# Designing a minibinder against FlgN

The target is the FlgN protein of Flavonifractor plautii.

Target sequence: MEYSDYLALLSELCQLFDQISHVEQQKIDAVQGHALDELNEAMKREQALTLALRGCEQKRETLLTGLGLTGISLRDMPSHCPPEYRAETSRMVEQVLKGYAVLQAAQGSARTLTELELRRVDGELARRGVEPDAESHYQASPARPTGMKTDFRA

Starting binder sequence: MSEDFFEKFEKIFEKAEKVFEKSGDEEAKELLLSLMIIAYVYGDDETLEKLKNIIEKIKKELN

The predicted pose of the binder on its target:
Amino acid sequence: MEYSDYLALLSELCQLFDQISHVEQQKIDAVQGHALDELNEAMKREQALTLALRGCEQKRETLLTGLGLTGISLRDMPSHCPPEYRAETSRMVEQVLKGYAVLQAAQGSARTLTELELRRVDGELARRGVEPDAESHYQASPARPTGMKTDFRA
Amino acid sequence: MSEDFFEKFEKIFEKAEKVFEKSGDEEAKELLLSLMIIAYVYGDDETLEKLKNIIEKIKKELN
């Protein structure tokens, strides 16, 4: 029931976000290289990391309850933690939020690349004499991840 | 946005399937492989469930 256990958990979250971001890069590489075996490995690892992230969030809620900080958001933790930990908490919270933002950008990049690849496939089919449907001028849209597999609540 | 992607994907897959039925050459296989990779990378659980029959067809044809 020590506050330092909560800080160690935040470090674990950063590590998970880094590992998941690496998996997103592996997925991007698989799209560009048409490498099904590499994609399957990345998807298996993503599933394991997603389960680990869920377990980490459950531990975070347990630690908050044991510390009497139930319901305090990650962003608000520096205002509610013991004063001697305020600077370290602020730094760790910033690192967690930055890691999550990097992960979201990686997921957005992967989505954008797959949309471009879909457009490439459609163009190749047109070259071979198979016309798309009348509404099929697919255009890359600004990809923002929605409902991504690695949803983490801050 | 996810619904627009699903509709476009399904239409493109239907075209790719016709090309593959006419000619099962390596280019046609590459296009099917790309569609499967796109589905896995793009898909959340809801989208993958909608696409599961298509994904299984692609796996069968690439096998």

All structures and outcomes here are computed predictions, and none has been tested by experiment.

1. Problem: The starting binder is the first reference, the design to beat. What does K8R/K15I do to it? Solution: It is predicted to bind more weakly. In the binder's first helix, K15 forms a salt bridge with target D122 and lies against target L125. I15 keeps L125 and reaches target V130 and P132, but cannot pair with a charge. Binder R8 takes over the bridge to D122, apparently without making up the difference.

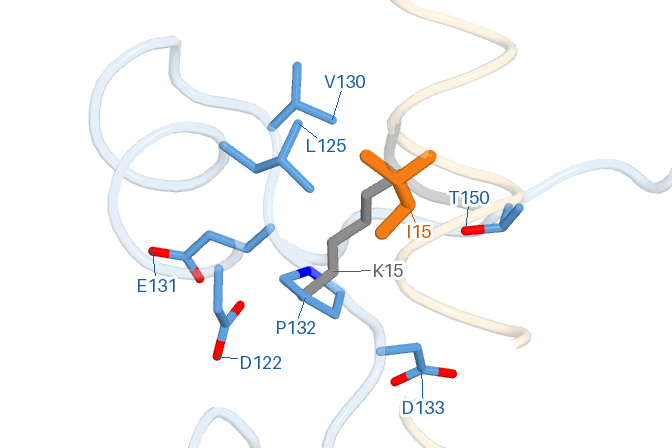
K15I near target D122, L125, V130 and P132, with the old side chain gray, the new one orange and target residues blue. Each close-up shows one of several predicted models, with close polar atoms joined by dashes; the description keeps to bonds found in a majority of the models.

2. Problem: How does K8R/V19M/L31I compare with the reference? Solution: The modelled interaction gets weaker. Binder M19 touches the same residues as valine, but in the second helix I31 gives up target V121 and E124, keeping L125 and adding R128. Isoleucine branches closer to the backbone than leucine and may fit less well here. Binder R8 also sits near the like charge of target R119, and binder E30 loses its salt bridge with target R120.

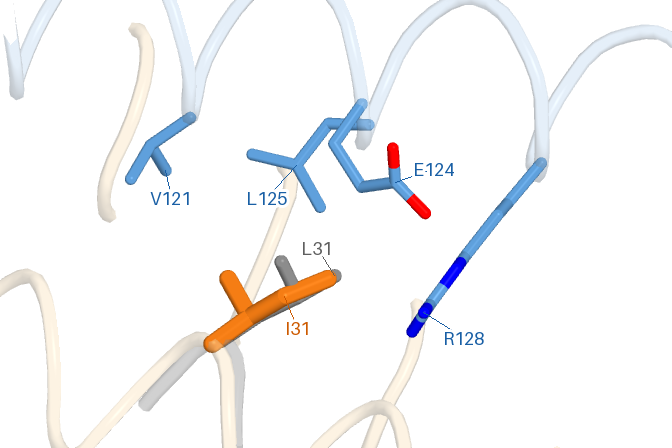
L31I among target V121, E124, L125 and R128, with the old binder laid onto the new pose.

3. Problem: What follows from E30F/Y42V, both in the second helix? Solution: Predicted binding weakens. Binder F30 still rests on target H34, but lacks the glutamate's hydrogen bond to it and the salt bridge with target R120. Binder V42 touches target T114, whereas tyrosine reached E115 and hydrogen-bonded to R111. Both swaps remove polar contacts, which may account for the loss.

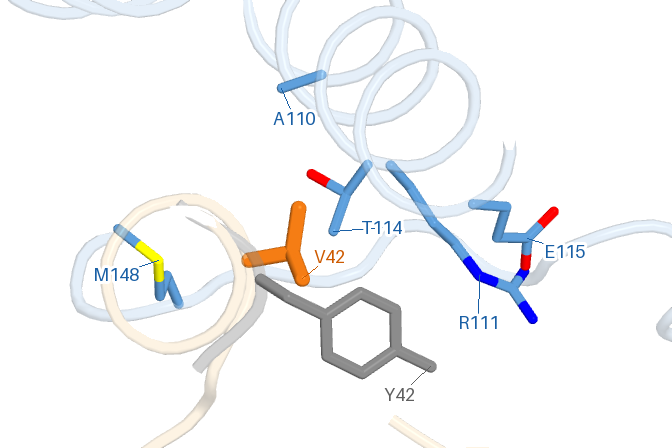
Y42V beside target R111, T114 and E115.

4. Problem: What happens with K8R/S34R/Y42V? Solution: This design is predicted to bind more tightly and becomes the reference. Binder S34 makes hydrogen bonds to target H34, E117 and R120. Arginine instead lies against target H34 and V121 and forms a salt bridge with E117, using both its long stem and its charged tip. Binder R8 only grazes target Y138, and binder V42 meets target T114. R34 is a plausible source of the gain, but no design tests it alone.

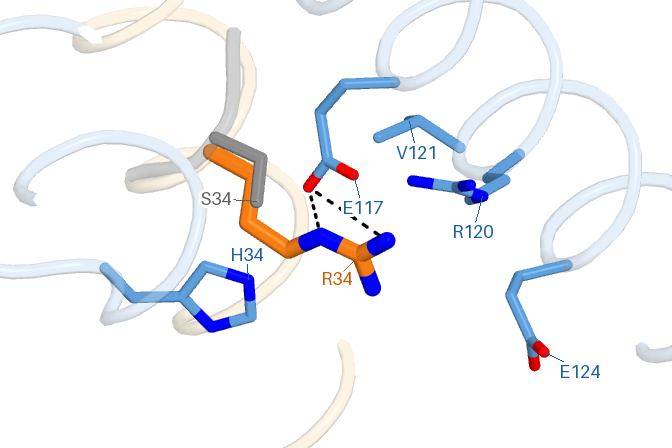
S34R among target H34, E117, R120 and V121.

5. Problem: How does the new reference respond to V19W/S23W/I38W? Solution: The modelled interaction gets far weaker. In the reference, binder V19 touches target L125 and R128, binder S23 hydrogen-bonds to that arginine, and binder I38 sits against target E117 and L118. The variant cannot be placed reliably on the target, so its contacts are unknown. Three tryptophans may simply be too bulky for these sites.

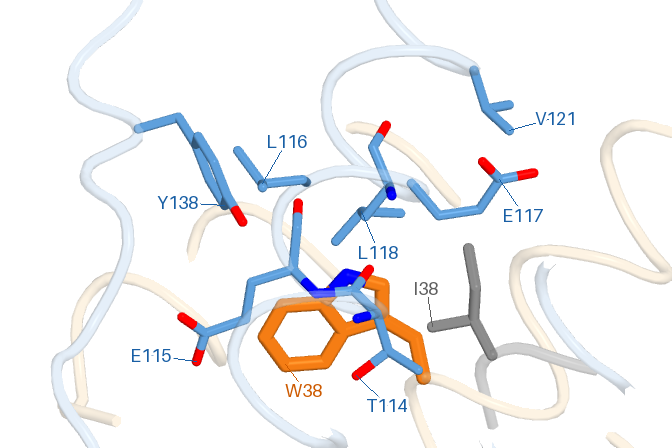
I38W near target T114, E117 and L118, with the variant laid onto the earlier design's pose.

6. Problem: What is the effect of I12M/E30N/L35T? Solution: Binding is predicted to be much weaker, and no trustworthy arrangement of the complex emerges. Binder E30 only brushes target H34 in the reference, but binder I12 covers target L118 and D122, and binder L35 meets target V121. A flexible methionine and a small polar threonine could loosen this largely nonpolar patch.

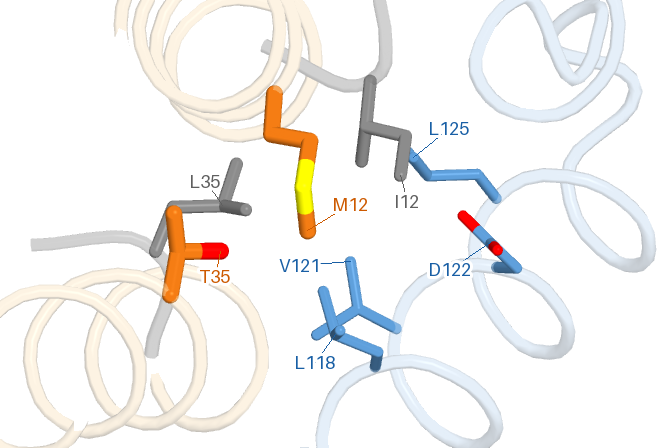
I12M and L35T with target L118, V121, D122 and L125.

7. Problem: Where does R8K/F9Y/K15R lead? Solution: It leads to a far weaker modelled interaction. Binder positions 8 and 9 have only marginal contact with the target, before and after. Binder R15 keeps the lysine's salt bridge with target D122 and its contacts with L125 and V130, while adding target P132 and a hydrogen bond to the V130 backbone. These contacts do not explain the drop.

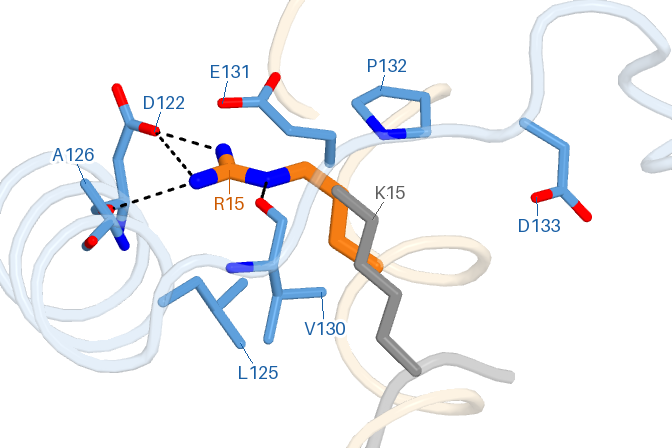
K15R beside target D122, L125, V130 and P132.

8. Problem: How does I12N/I38A fare? Solution: It is predicted to bind far more weakly, with no dependable placement on the target. The binder's I12 and I38 approach target L118 from different helices. Asparagine makes one site polar and alanine shortens the other, probably stripping away much of the nonpolar cover on that leucine.

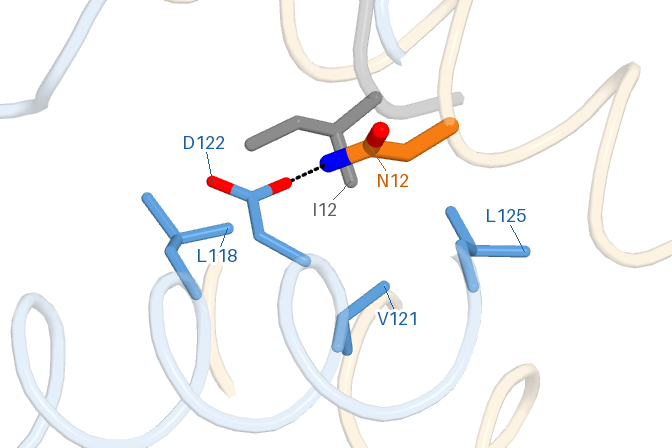
I12N near target L118, V121, D122 and L125.

9. Problem: What comes of R8K/K11T in the first helix? Solution: Predicted binding is about the same, and the reference stays. Binder position 8 trades a glancing contact with target Y138 for one with L118. Binder T11 rests on target P132, where lysine only skimmed D133, and binder M1 picks up target T146. These peripheral contacts seem to matter little on balance.

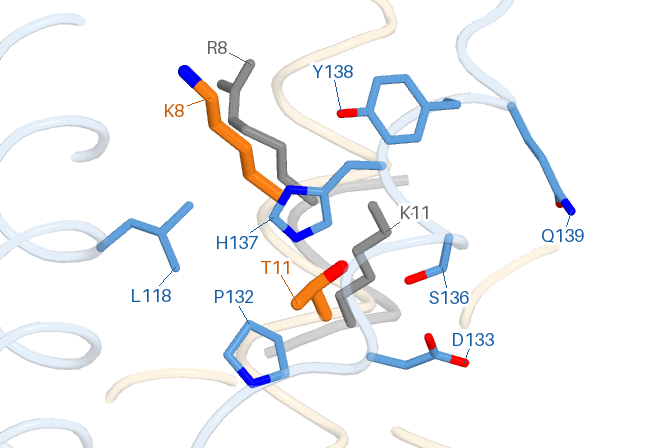
R8K and K11T with target L118, P132, D133 and Y138.

10. Problem: What does R34M/Y40W do? Solution: The modelled interaction weakens. Binder M34 touches target V31, H34, E117 and V121, but has no charge for the salt bridge with E117. Binder W40 spreads beyond target L39 to K27, A42, M43 and E46. Touching more residues is no guarantee of improvement: the lost charge pair, the added bulk or both may outweigh it.

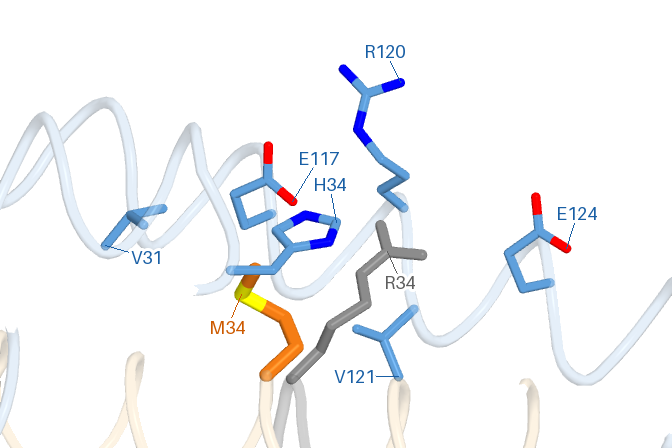
R34M among target V31, H34, E117 and V121.

11. Problem: How does M36L/Y40L compare? Solution: It is predicted to bind more tightly, and both swaps enter the reference. Binder L36 sits against target L36, as methionine did. Binder L40 keeps target L39 and adds M43, while binder R34 gains a hydrogen bond to target H34. Compact leucines plausibly suit this nonpolar stretch of the target, though their contributions cannot be separated.

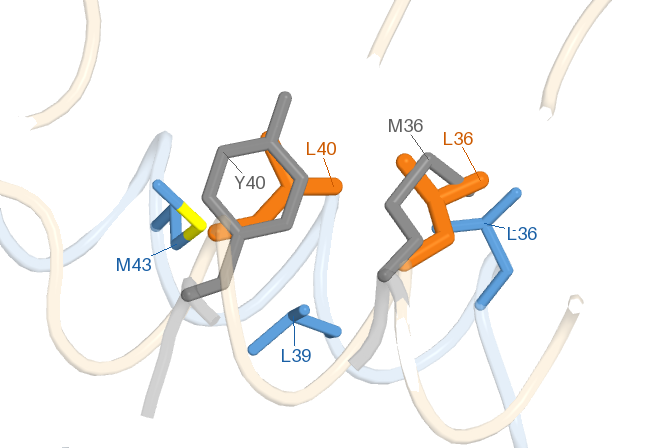
Y40L and M36L facing target L36, L39 and M43.

12. Problem: What happens with A16D/L36R? Solution: Predicted binding becomes far weaker, and the binder's position is uncertain. In the reference, binder A16 faces target L125 and binder L36 faces target L36. Each swap therefore puts a charge opposite a leucine, which offers nothing to replace the water a charged group sheds on burial. Either could be responsible.

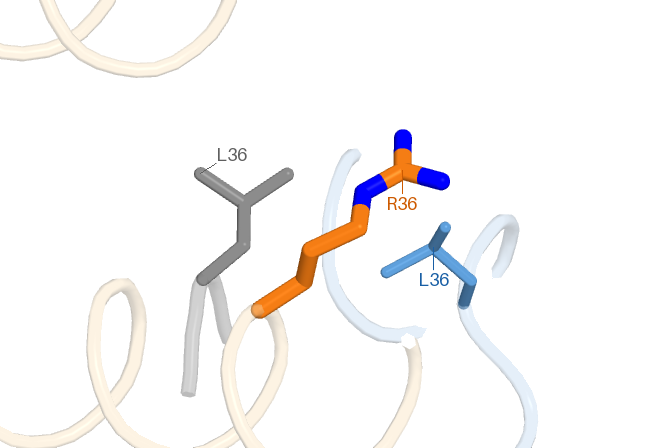
Binder swap L36R beside target L36.

13. Problem: What is the result of E30F/V41A? Solution: The modelled interaction gets stronger, making this the reference. Binder F30 lies against target H34 without the glutamate's hydrogen bond, and binder A41 keeps target L39 while releasing V31. Elsewhere, binder F9 settles onto target L118. An aromatic ring may suit the histidine, and alanine may let the helix seat differently. E30F also appears in the unsuccessful design 3, so the accompanying residues seem to matter.

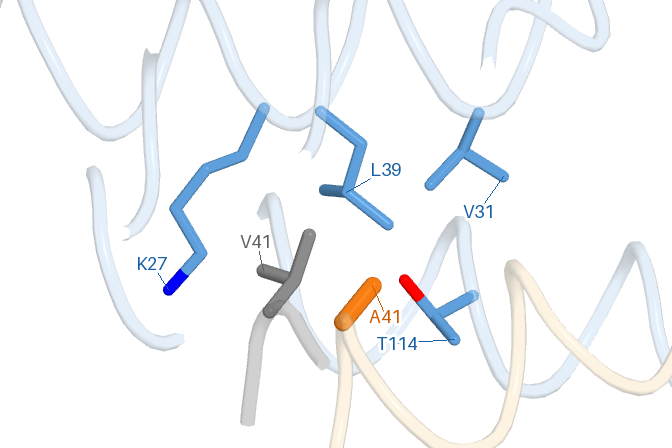
V41A near target K27, V31, L39 and T114.

14. Problem: How does F9W/I37T change things? Solution: The design is predicted to bind more weakly. Binder W9 touches target L118 just as phenylalanine does. Binder I37 nestles among target V31, H34, A35, L36 and L39, but threonine retains only H34 and L39. The smaller, more polar side chain probably underfills this site, despite some new contacts elsewhere.

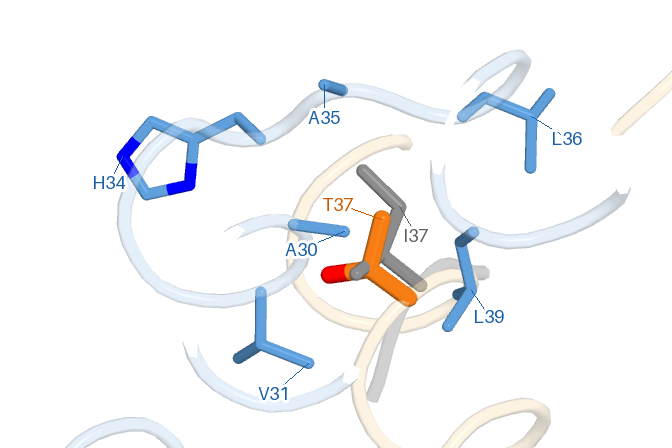
I37T among target V31, H34, A35, L36 and L39.

15. Problem: What follows from M1S/A16Y? Solution: The modelled interaction is much weaker, and the complex has no reliable geometry. Binder M1, at the end of the chain, touches target T146 in the reference, while binder A16 lies against target L125. A site that alanine can reach across may have no room for tyrosine, although losing the methionine could also contribute.

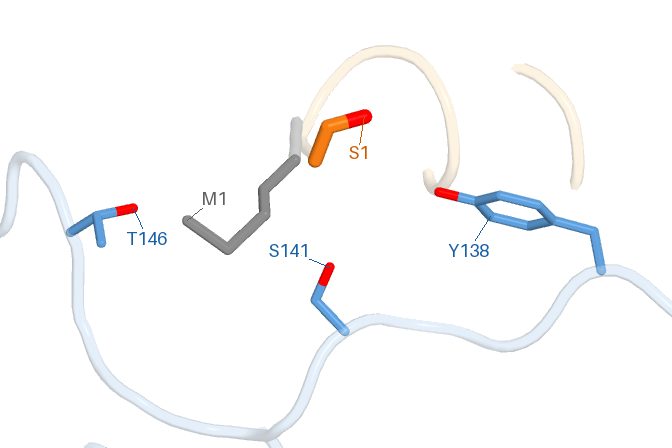
M1S near target Y138, S141 and T146, with the variant laid onto the earlier design's pose.

16. Problem: What about F9L/A16R? Solution: This design is predicted to bind far more weakly and cannot be positioned with confidence. Binder L9 removes the ring that rests on target L118, and binder R16 puts a long, charged chain opposite target L125. Aspartate, tyrosine and arginine at position 16 all accompany large losses, suggesting a need for something small and nonpolar, though each comes with a second swap.

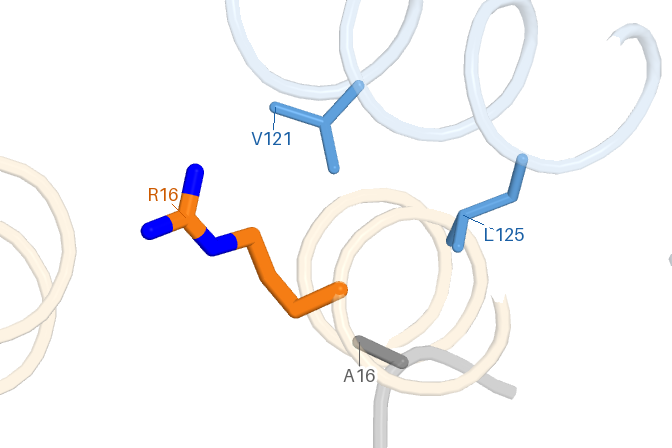
A16R near target V121 and L125, with the variant laid onto the earlier design's pose.

17. Problem: How does D4E/F30K/L40F fare? Solution: Predicted binding gets weaker. Binder position 4 has little contact to lose, but K30 abandons target H34. Binder F40 moves from target L39 to target L36, which binder L36 no longer touches. The salt bridge between binder E27 and target R128 also disappears. The cost may be spread along the second helix.

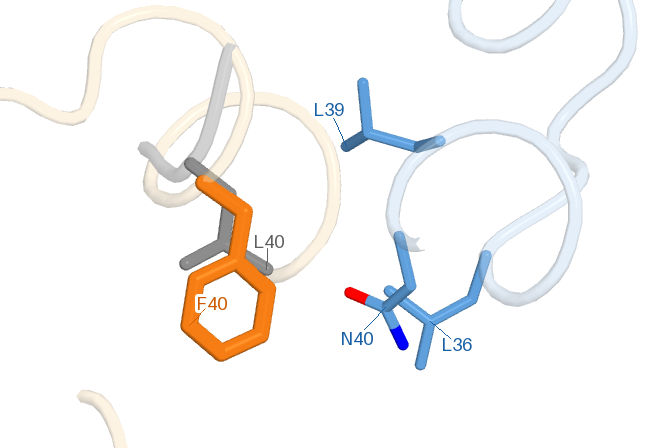
L40F beside target L36, L39 and N40.

18. Problem: What does D4L/R8F/I12G do? Solution: The modelled interaction gets weaker, and the binder shifts on the target. Binder L4 makes no lasting contact. Binder G12, lacking a side chain, gives up target L118 and D122, while binder F8 now covers both along with target R119. The ring may partly stand in for the isoleucine, but glycine also tends to destabilize a helix.

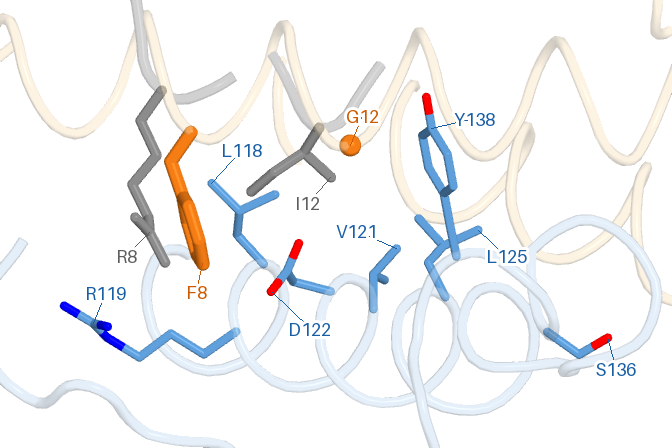
R8F and I12G with target L118, R119, D122 and L125.

The best design overall is design 13, which carries K8R/E30F/S34R/M36L/Y40L/V41A/Y42V. It is predicted to bind far more tightly than the starting binder, and its interface is modelled with confidence.

Final binder sequence: MSEDFFERFEKIFEKAEKVFEKSGDEEAKFLLLRLLIIALAVGDDETLEKLKNIIEKIKKELN

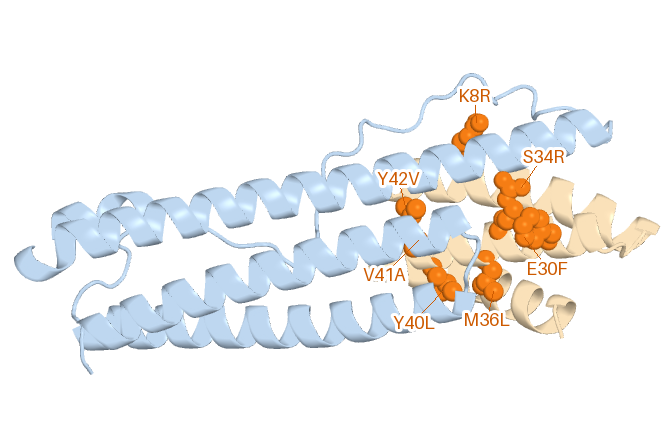
The whole final complex, with the target pale blue, the binder pale orange and side chains that differ from the start as orange spheres.

The predictions favor a binder that covers two nonpolar patches on FlgN. Target L118, V121 and L125 are met by binder F5, F9, I12, A16, V19, L31, L35 and I38. Medium-sized aliphatic side chains appear to suit positions 12, 31, 35 and 38, with a small one at 16. The patch around target H34, L36 and L39 is best served by binder phenylalanine at 30, isoleucine at 37, leucines at 33, 36 and 40, and alanine at 41.

Around these patches, the predictions favor matched charges: binder K15 with target D122, binder R34 with target E117 and E124, and binder D25 and E27 with target R128. They disfavor designs with charge or bulk at binder position 16, polar or shortened side chains at 12, 35, 37 and 38, large rings at 38 or 40, or a nonpolar replacement for K15 or R34. Because the swaps always come in groups, each of these preferences is an inference.